The binder covers a largely helical surface of a flavodoxin from an unclassified Massilia. One part of this surface is the end of a helix near the start of the target's chain, with arginine, tyrosine, glycine and methionine close together. The other is a neighbouring helix from later in the chain, which mixes nonpolar and charged side chains.

Target sequence: MKTAIYFGSTSGNTEEVADLIARYLGMHQVDKYDLARTGLAGADAYDLLVFGIPTWDGGNLQGDWEDRWQELSRIDFSNRLVALFGLGDQYGYSETYLDGMGMLHAHLSGLGARIVGSWPAAGYSFESSKALCQREGRFVGLALDVESEGHLTEPRVMEWCRQVVEAAAERTVSAAVTCAVT

Starting binder sequence: SEEEEEREEALFDRIQRLLSEFEREIEADNDPEAEAIAEEIMEEIERLTDPRFKEFLQSQLRVLLRKWDARR

Structure prediction before any mutation:
């Protein structure tokens, strides 16, 4: 399965997580793209699109993602899966934890993307998050806190990649995350 | 040790390449080659000492074995 990881990275932490994900998706053919250097052109060549986005500064959209936002509408999502990962500070920005991932999920869902790789919210300490599907008790993608819980990053990535590979192999809609916000 | 960790990581990466080959043979309906690769994967997994790597790769193998059973 051809896989692309597209990430926006402000401090380099999101890139390091993308490297870990590429390692644990190593059964797939994995290409990585930094949005500071490369746009989303060519995304239609891939079966699985992994998007990584950090959230800082009160929940604002990360700059590289903001610059490339319009390019997302050019992707044909009809025959490919999407999986998301987000970095944030659940204690320092507790009212906007992973809001960037939440905004990305909402936008992709409006474009018809099939998103897999939801992640349990149990065990996290935050006040609110746009990435939280409250009915399911799950984040819409992989939730990470490299500053406060750095030792959990690799175990979380390993388990999430295991689930994403399973969803991709089964091509099951039941693994798709549709957060019905009502 | 660093040398032991490097050997373990190299083995992990090799098994992931074998899993990729296994999937290709499954999709090509090449059952004799798929069986040979599956046996090699199982053998190589037993050489790992880190239980996290072992469990991870066993789960990947199980995913592909289910896919193969569904096609046969």
């Amino acid at each position: 399965m051809k896989t692309a990881i597209y990430f926006g990275s402000t401090s380099g932490n999101t890139e390091e997580v993308a490297d870990l994900i590429a390692r644990y998706l190593g059964m797939h053919q994995v290409d990585k793209y930094d949005l500071a250097r490369t746009g989303l052109a060519g995304a239609d060549a891939y079966d699985l699109l992994v998007f990584g986005i950090p959230t800082w500064d009160g929940g604002n959209l990360q700059g590289d993602w903001e610059d490339r936002w319009q390019e997302l509408s050019r992707i044909d999502f009809s025959n490919r899966l999407v999986a998301l990962f987000g970095l944030g500070d659940q204690y320092g920005y507790s009212e906007t934890y992973l809001d960037g991932m939440g905004m990305l999920h909402a936008h992709l869902s409006g474009l018809g993307a099939r998103i897999v790789g939801s992640w349990p919210a149990a065990g996290y300490s935050f006040e609110s998050s746009k990435a939280l599907c409250q009915r399911e008790g799950r984040f819409v993608g992989l939730a990470l806190d490299v500053e406060s819980e750095g030792h959990l990053t690799e175990p979380r990535v390993m388990e999430w990649c295991r689930q994403v590979v399973e969803a991709a192999a089964e091509r099951t809609v039941s693994a798709a995350v549709t957060c019905a916000v009502t | 040790s660093e040398e032991e960790e490097e050997r373990e990581e190299a083995l992990f990466d090799r098994i992931q390449r074998l899993l990729s080959e296994f999937e290709r043979e499954i999709e090509a309906d090449n059952d004799p080659e798929a069986e040979a690769i599956a046996e090699e994967i199982m053998e190589e997994i037993e050489r790992l000492t880190d239980p996290r790597f072992k469990e991870f790769l066993q789960s990947q193998l199980r995913v592909l074995l289910r896919k193969w059973d569904a096609r046969r």

All structures and binding effects here are predicted by computation, with no laboratory measurement behind them.

The binder's first helix lies along the target's Arg23, Tyr24, Gly26 and Met27. Its third helix also reaches Tyr24 and Met27, and extends over the target's Met158, Arg162, Val165, Glu166 and Glu170. Each design makes one substitution in the binder and is compared with the template, the best design so far, which is initially the starting binder.

What happens with tryptophan in place of Asp13, in the binder's first helix?

Result: The predicted effect is strongly negative. Asp13 forms a salt bridge with the target's Arg23, whereas the tryptophan design cannot be placed on the target with confidence. Losing the charge, adding a bulky ring, or both could be responsible. The template keeps Asp13.

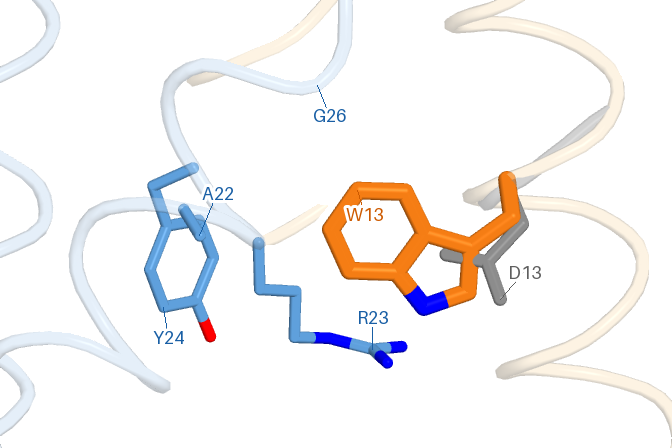
Tryptophan in place of Asp13, laid onto the template's pose near target Arg23 and Tyr24, with the old side chain gray, the new one orange and target residues blue. Only one of the repeated predictions is pictured each time, with dashes for its possible hydrogen bonds; only those that persist from model to model count as bonds in the text.

How does the binder fare with histidine in place of Phe12, in the same helix?

Result: This design is expected to be a weaker binder. Histidine still rests against the target's Tyr24, as phenylalanine does. The binder's Gln16 gains a hydrogen bond to the backbone of target Met27, but the salt bridge from Asp13 to target Arg23 disappears. A smaller, more polar ring may be a poorer partner for the tyrosine, and the substitution is dropped.

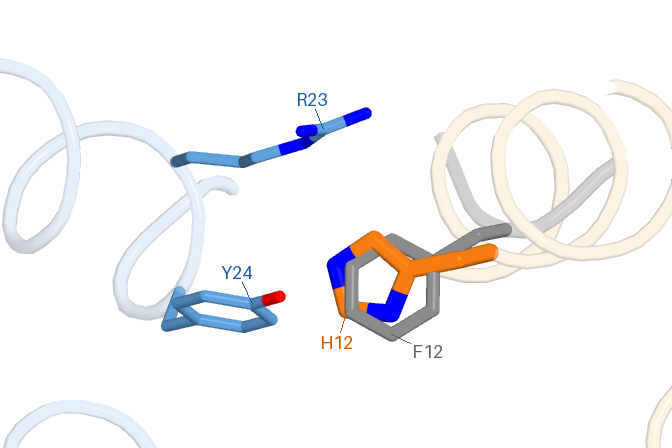
Histidine in place of Phe12, with target Arg23 and Tyr24.

What is the effect of alanine in place of Arg52, in the third helix?

Result: The substitution is predicted to be harmless. Arginine only grazes the target's Met158, and alanine does likewise, so the long charged side chain seems to contribute little in this template. With no gain, Arg52 stays.

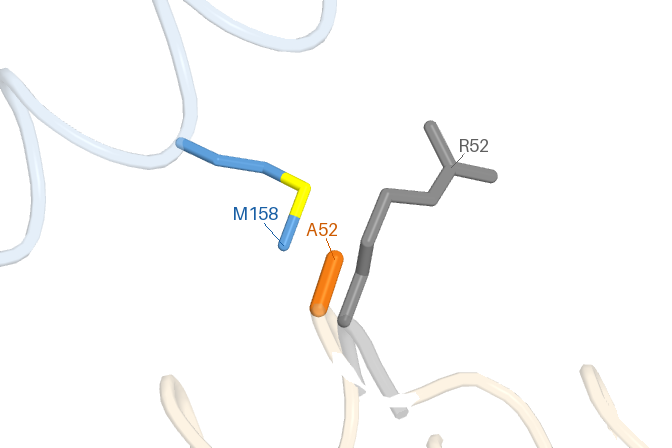
Alanine in place of Arg52, with target Met158.

What about aspartate in place of Phe12?

Result: It is far inferior by the score. Where phenylalanine packs against the target's Tyr24, aspartate leaves no reliable model of the complex. A short, charged side chain probably cannot stand in for a broad nonpolar ring, and it is costly to shield from water. Phe12 remains.

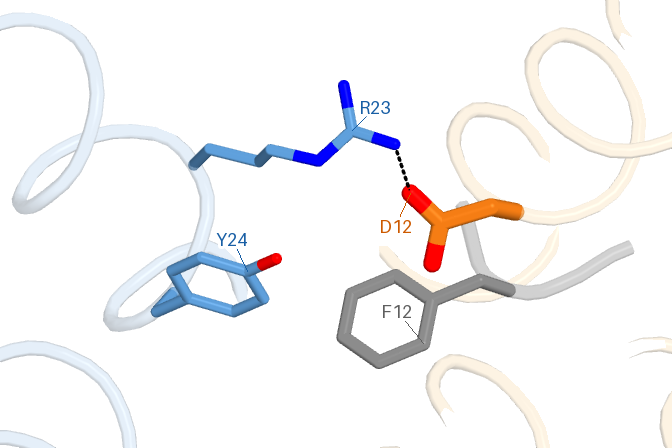
Aspartate in place of Phe12, with target Arg23 and Tyr24.

What follows from alanine in place of Ser20, in the first helix?

Result: Expected affinity is about the same. Serine both touches the target's Met27 and hydrogen-bonds to its backbone, while alanine keeps only the packing. The hydrogen bond may be dispensable, or alanine's preference for helices may offset its loss. The template is unchanged.

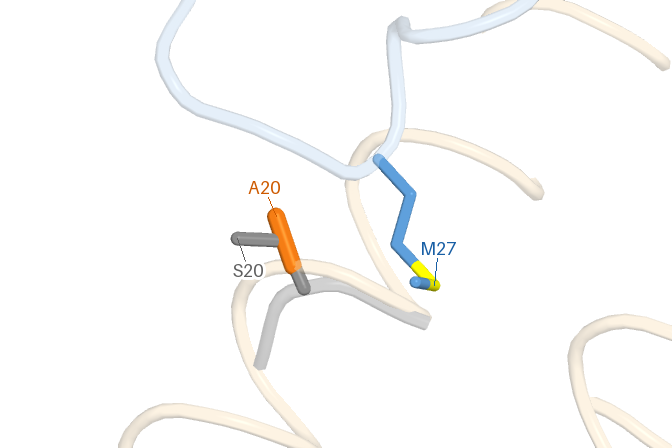
Alanine in place of Ser20, with target Met27.

How does valine in place of Phe12 compare?

Result: Valine is expected to reduce affinity sharply. The complex can no longer be modelled with confidence, so nothing is seen to replace phenylalanine's contact with the target's Tyr24. Being nonpolar is apparently not enough here: valine is short and has no flat face to offer the tyrosine. It is not adopted.

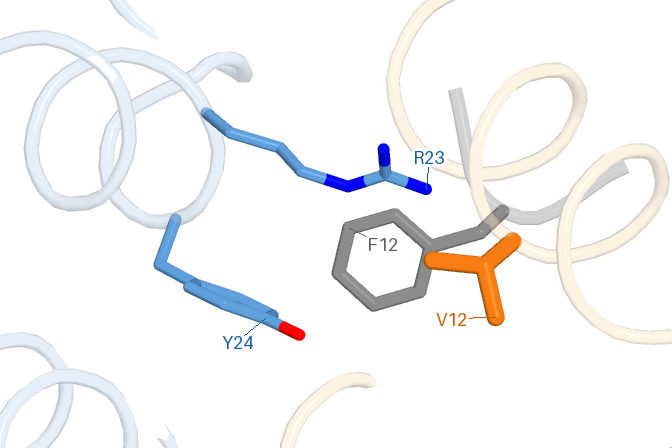
Valine in place of Phe12, with target Arg23 and Tyr24.

What does lysine in place of Arg52 do?

Result: The predicted effect is neutral. Lysine retains the positive charge and, like arginine, just brushes the target's Met158. The binder's Gln16 picks up a hydrogen bond to the backbone of target Met27, with no evident overall benefit. The template stands.

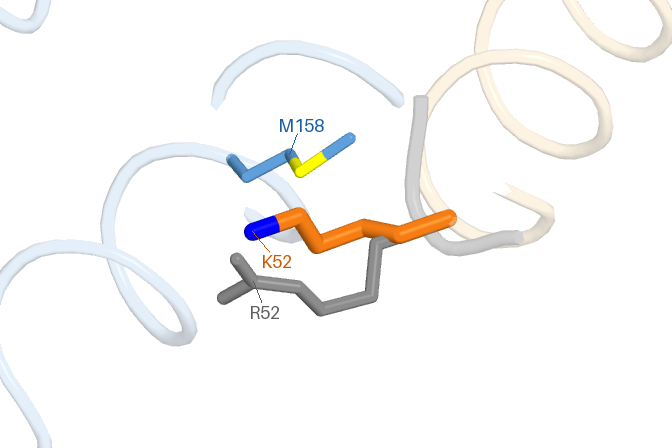
Lysine in place of Arg52, with target Met158.

And serine in place of Arg52?

Result: This design is level with the template by the score. Serine has the same marginal contact with the target's Met158 as arginine. Since alanine, lysine and serine all behave alike, neither length nor charge appears to matter much at this position in the current template, which keeps its arginine.

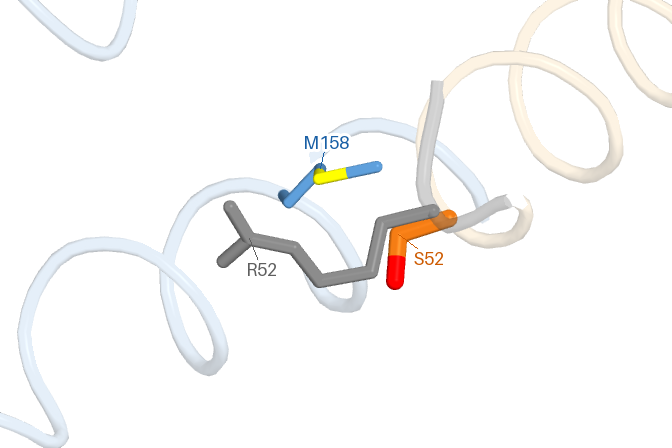
Serine in place of Arg52, with target Met158.

What happens with isoleucine in place of Leu19, in the first helix?

Result: The substitution is predicted to be very harmful. Leucine packs against the target's Met27, but isoleucine makes no consistent contact with the target. Nearby, the binder's Gln16 loses its packing on target Gly26, and Ser20 loses its hydrogen bond to the Met27 backbone. Isoleucine is the same size as leucine but branches closer to the main chain, which may disturb the fit of this stretch of helix. Leu19 is retained.

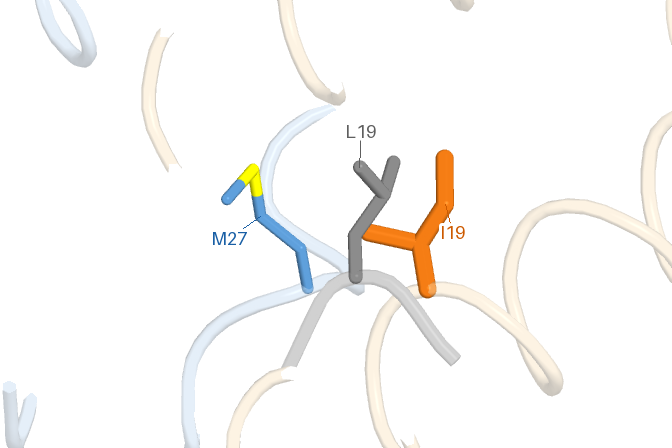
Isoleucine in place of Leu19, with target Met27.

What is the outcome with glutamine in place of Phe12?

Result: A much weaker binder is expected. No trustworthy arrangement on the target emerges once a polar amide replaces the ring that meets the target's Tyr24. Histidine, the only aromatic replacement tried here, does the least damage, which suggests that this spot favors a ring, preferably a nonpolar one. Phe12 stays.

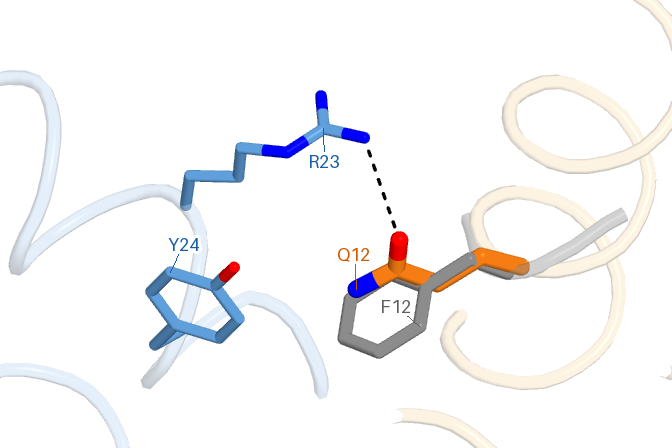
Glutamine in place of Phe12, with target Arg23 and Tyr24.

How does leucine in place of Phe56, in the third helix, fare?

Result: The predicted effect is negative. Phenylalanine spans the target's Tyr24, Met158 and Arg162, while leucine reaches only Tyr24. The binder's Arg52 now packs on target Met158 and its Ser59 hydrogen-bonds to target Glu166, but its Glu55 comes close to the like-charged target Glu159. The larger ring probably matters because it bridges both parts of the target surface, and the template keeps it.

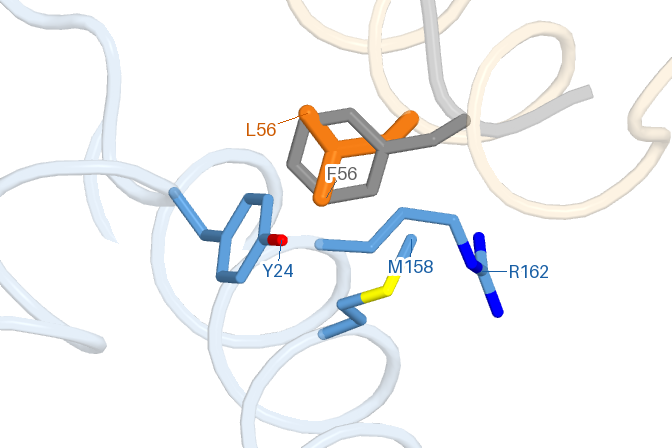
Leucine in place of Phe56, with target Tyr24, Met158 and Arg162.

What comes of arginine in place of Leu19?

Result: It is predicted to be harmless. Leucine's contact with the target's Met27 gives way to packing on Gly26 and hydrogen bonds to the backbone of Tyr24 and Leu25. The binder's Gln16 trades its contact with target Gly26 for a hydrogen bond to the Tyr24 backbone. Its Ser20 packs on target His28 and bonds to that residue's backbone, while its Leu64 leaves target Met27.

Exposed backbone carbonyls at the end of a helix suit a slender, flexible donor like arginine, and the new bonds may balance the lost packing. The template still carries Leu19.

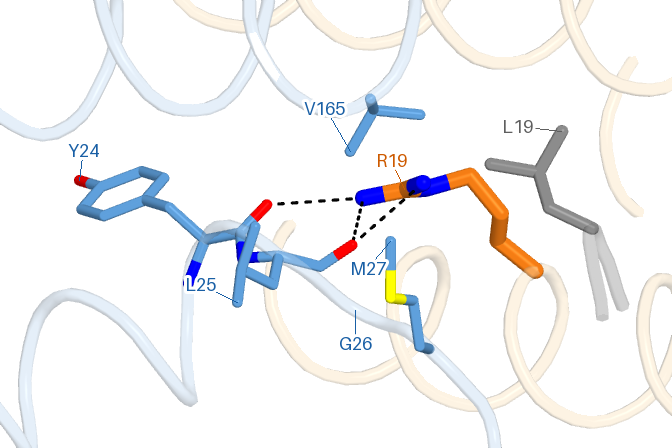
Arginine in place of Leu19, with target Tyr24, Leu25, Gly26, Met27 and Val165.

What is the effect of lysine in place of Phe53, in the third helix?

Result: Lysine is expected to reduce affinity. Phenylalanine sits against the target's Met158, whereas lysine only skims Met158 and Tyr24. A thin, charged side chain likely covers this nonpolar patch less well than a ring does. The substitution is set aside.

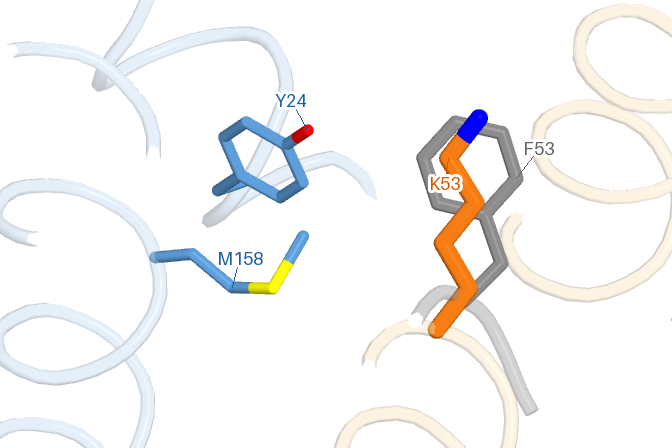
Lysine in place of Phe53, with target Tyr24 and Met158.

How does the binder respond to lysine in place of Gln60, also in the third helix?

Result: The design is markedly inferior by the score. Lysine keeps glutamine's contact with the target's Val165, adds one with Met27, and hydrogen-bonds to the backbone of Tyr24 and Leu25. These added contacts do not explain the outcome. One possibility is that burying a charge between valine and methionine costs more than the bonds return. Gln60 remains in the template.

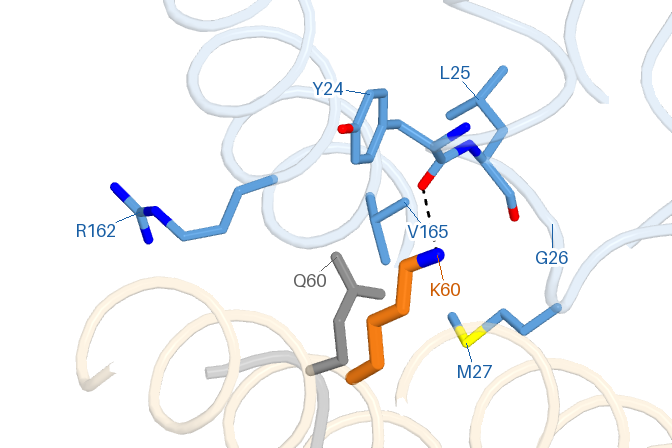
Lysine in place of Gln60, with target Tyr24, Leu25, Met27, Arg162 and Val165.

What about tryptophan in place of Leu19?

Result: The predicted effect is severely negative. Leucine lies against the target's Met27, but with tryptophan the binder's position on the target becomes uncertain. Leucine and arginine are both unbranched next to the main chain and lack a rigid ring, so shape may count for more than polarity here. Tryptophan is not carried forward.

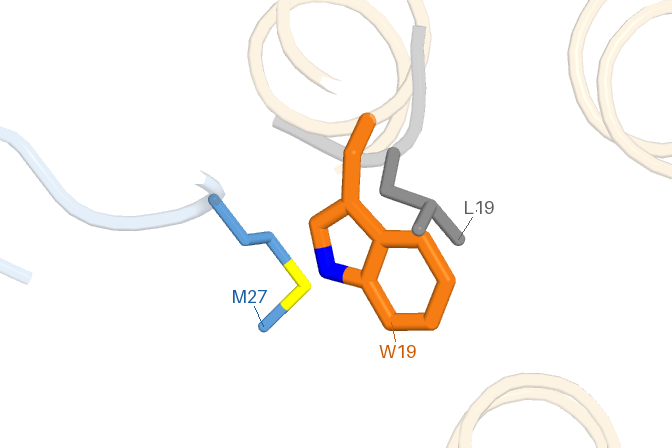
Tryptophan in place of Leu19, laid onto the template's pose beside target Met27.

What happens with asparagine in place of Gln16, in the first helix?

Result: Asparagine is predicted to be helpful. It keeps glutamine's packing on the target's Gly26 and gives up the hydrogen bond to the backbone of target Arg23, while the binder's Phe12 gains contact with Arg23. Glycine has no side chain, so the shorter amide may let the helix settle closer to the target. This design becomes the template.

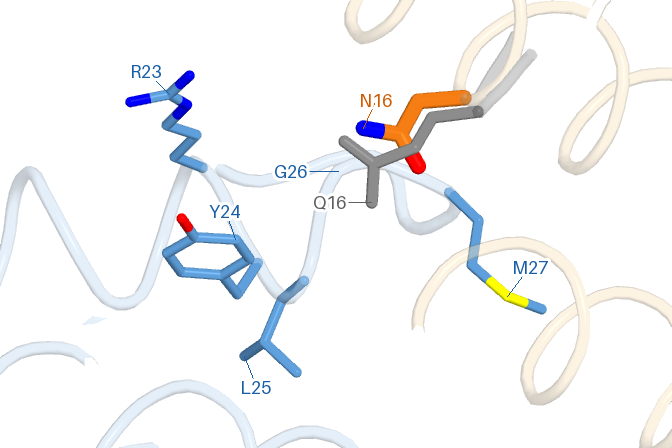
Asparagine in place of Gln16, with target Arg23, Tyr24, Leu25, Gly26 and Met27.

With Asn16 present, what does leucine in place of Gln60 do?

Result: It is expected to enhance affinity. Glutamine packs on the target's Val165, and leucine packs on both Val165 and Arg162. The binder's Arg52 gains a salt bridge with target Glu154 and its Lys67 meets target Ala169, while its Glu23 loses a hydrogen bond to the backbone of target Met1. Taken with the lysine result, this suggests a nonpolar site formed by the valine and the hydrocarbon stem of the arginine. Leu60 joins the template.

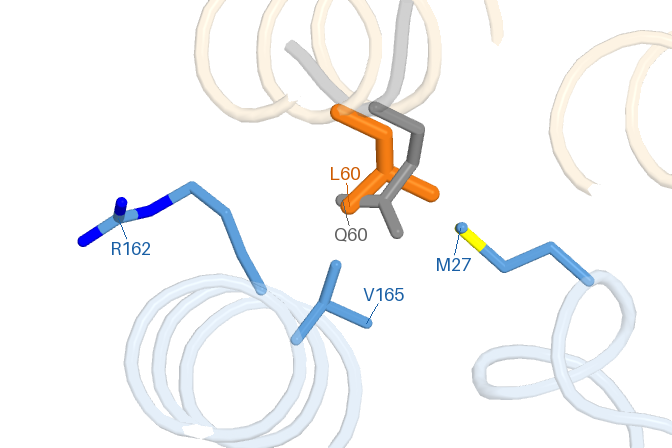
Leucine in place of Gln60, with target Met27, Arg162 and Val165.

The best design overall combines Asn16 and Leu60. It is expected to be a much stronger binder than the starting design, and its interface is modelled with confidence.

Final binder sequence: SEEEEEREEALFDRINRLLSEFEREIEADNDPEAEAIAEEIMEEIERLTDPRFKEFLQSLLRVLLRKWDARR

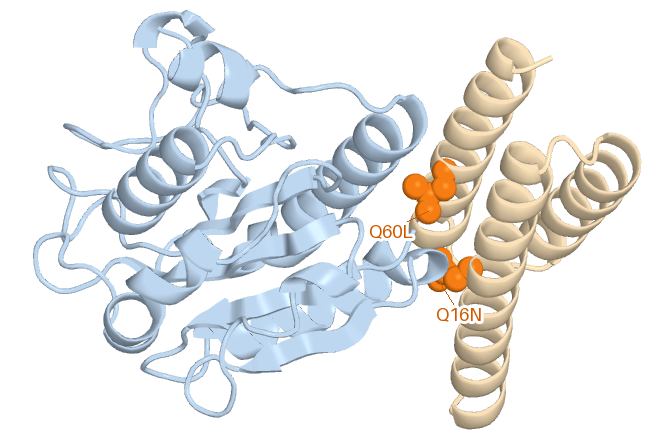
The whole final complex, with the target pale blue, the binder pale orange and the side chains that differ from the start as orange spheres.

On this target, the predictions favor a nonpolar core with aromatic rings around the target's Tyr24. In the final model, the binder's Phe12, Phe53 and Phe56 all meet that tyrosine, with Phe12 also covering target Arg23 and Phe56 reaching target Met158 and Arg162. Binder position 60 favors leucine against target Arg162 and Val165. Position 16 favors the short amide of asparagine, which in the final model lies on target Gly26 and hydrogen-bonds to the Met27 backbone. Position 19 takes leucine against target Met27, or arginine reaching the nearby backbone.

There appears to be more freedom at binder position 20, where alanine matches serine, and at position 52, although the replacements there precede Arg52's salt bridge with target Glu154. The predictions argue against smaller or more polar replacements for the three phenylalanines, tryptophan at 13 or 19, isoleucine at 19, and lysine at 60. Throughout, they favor side chains whose shape and polarity suit the local surface over those that simply add hydrogen bonds.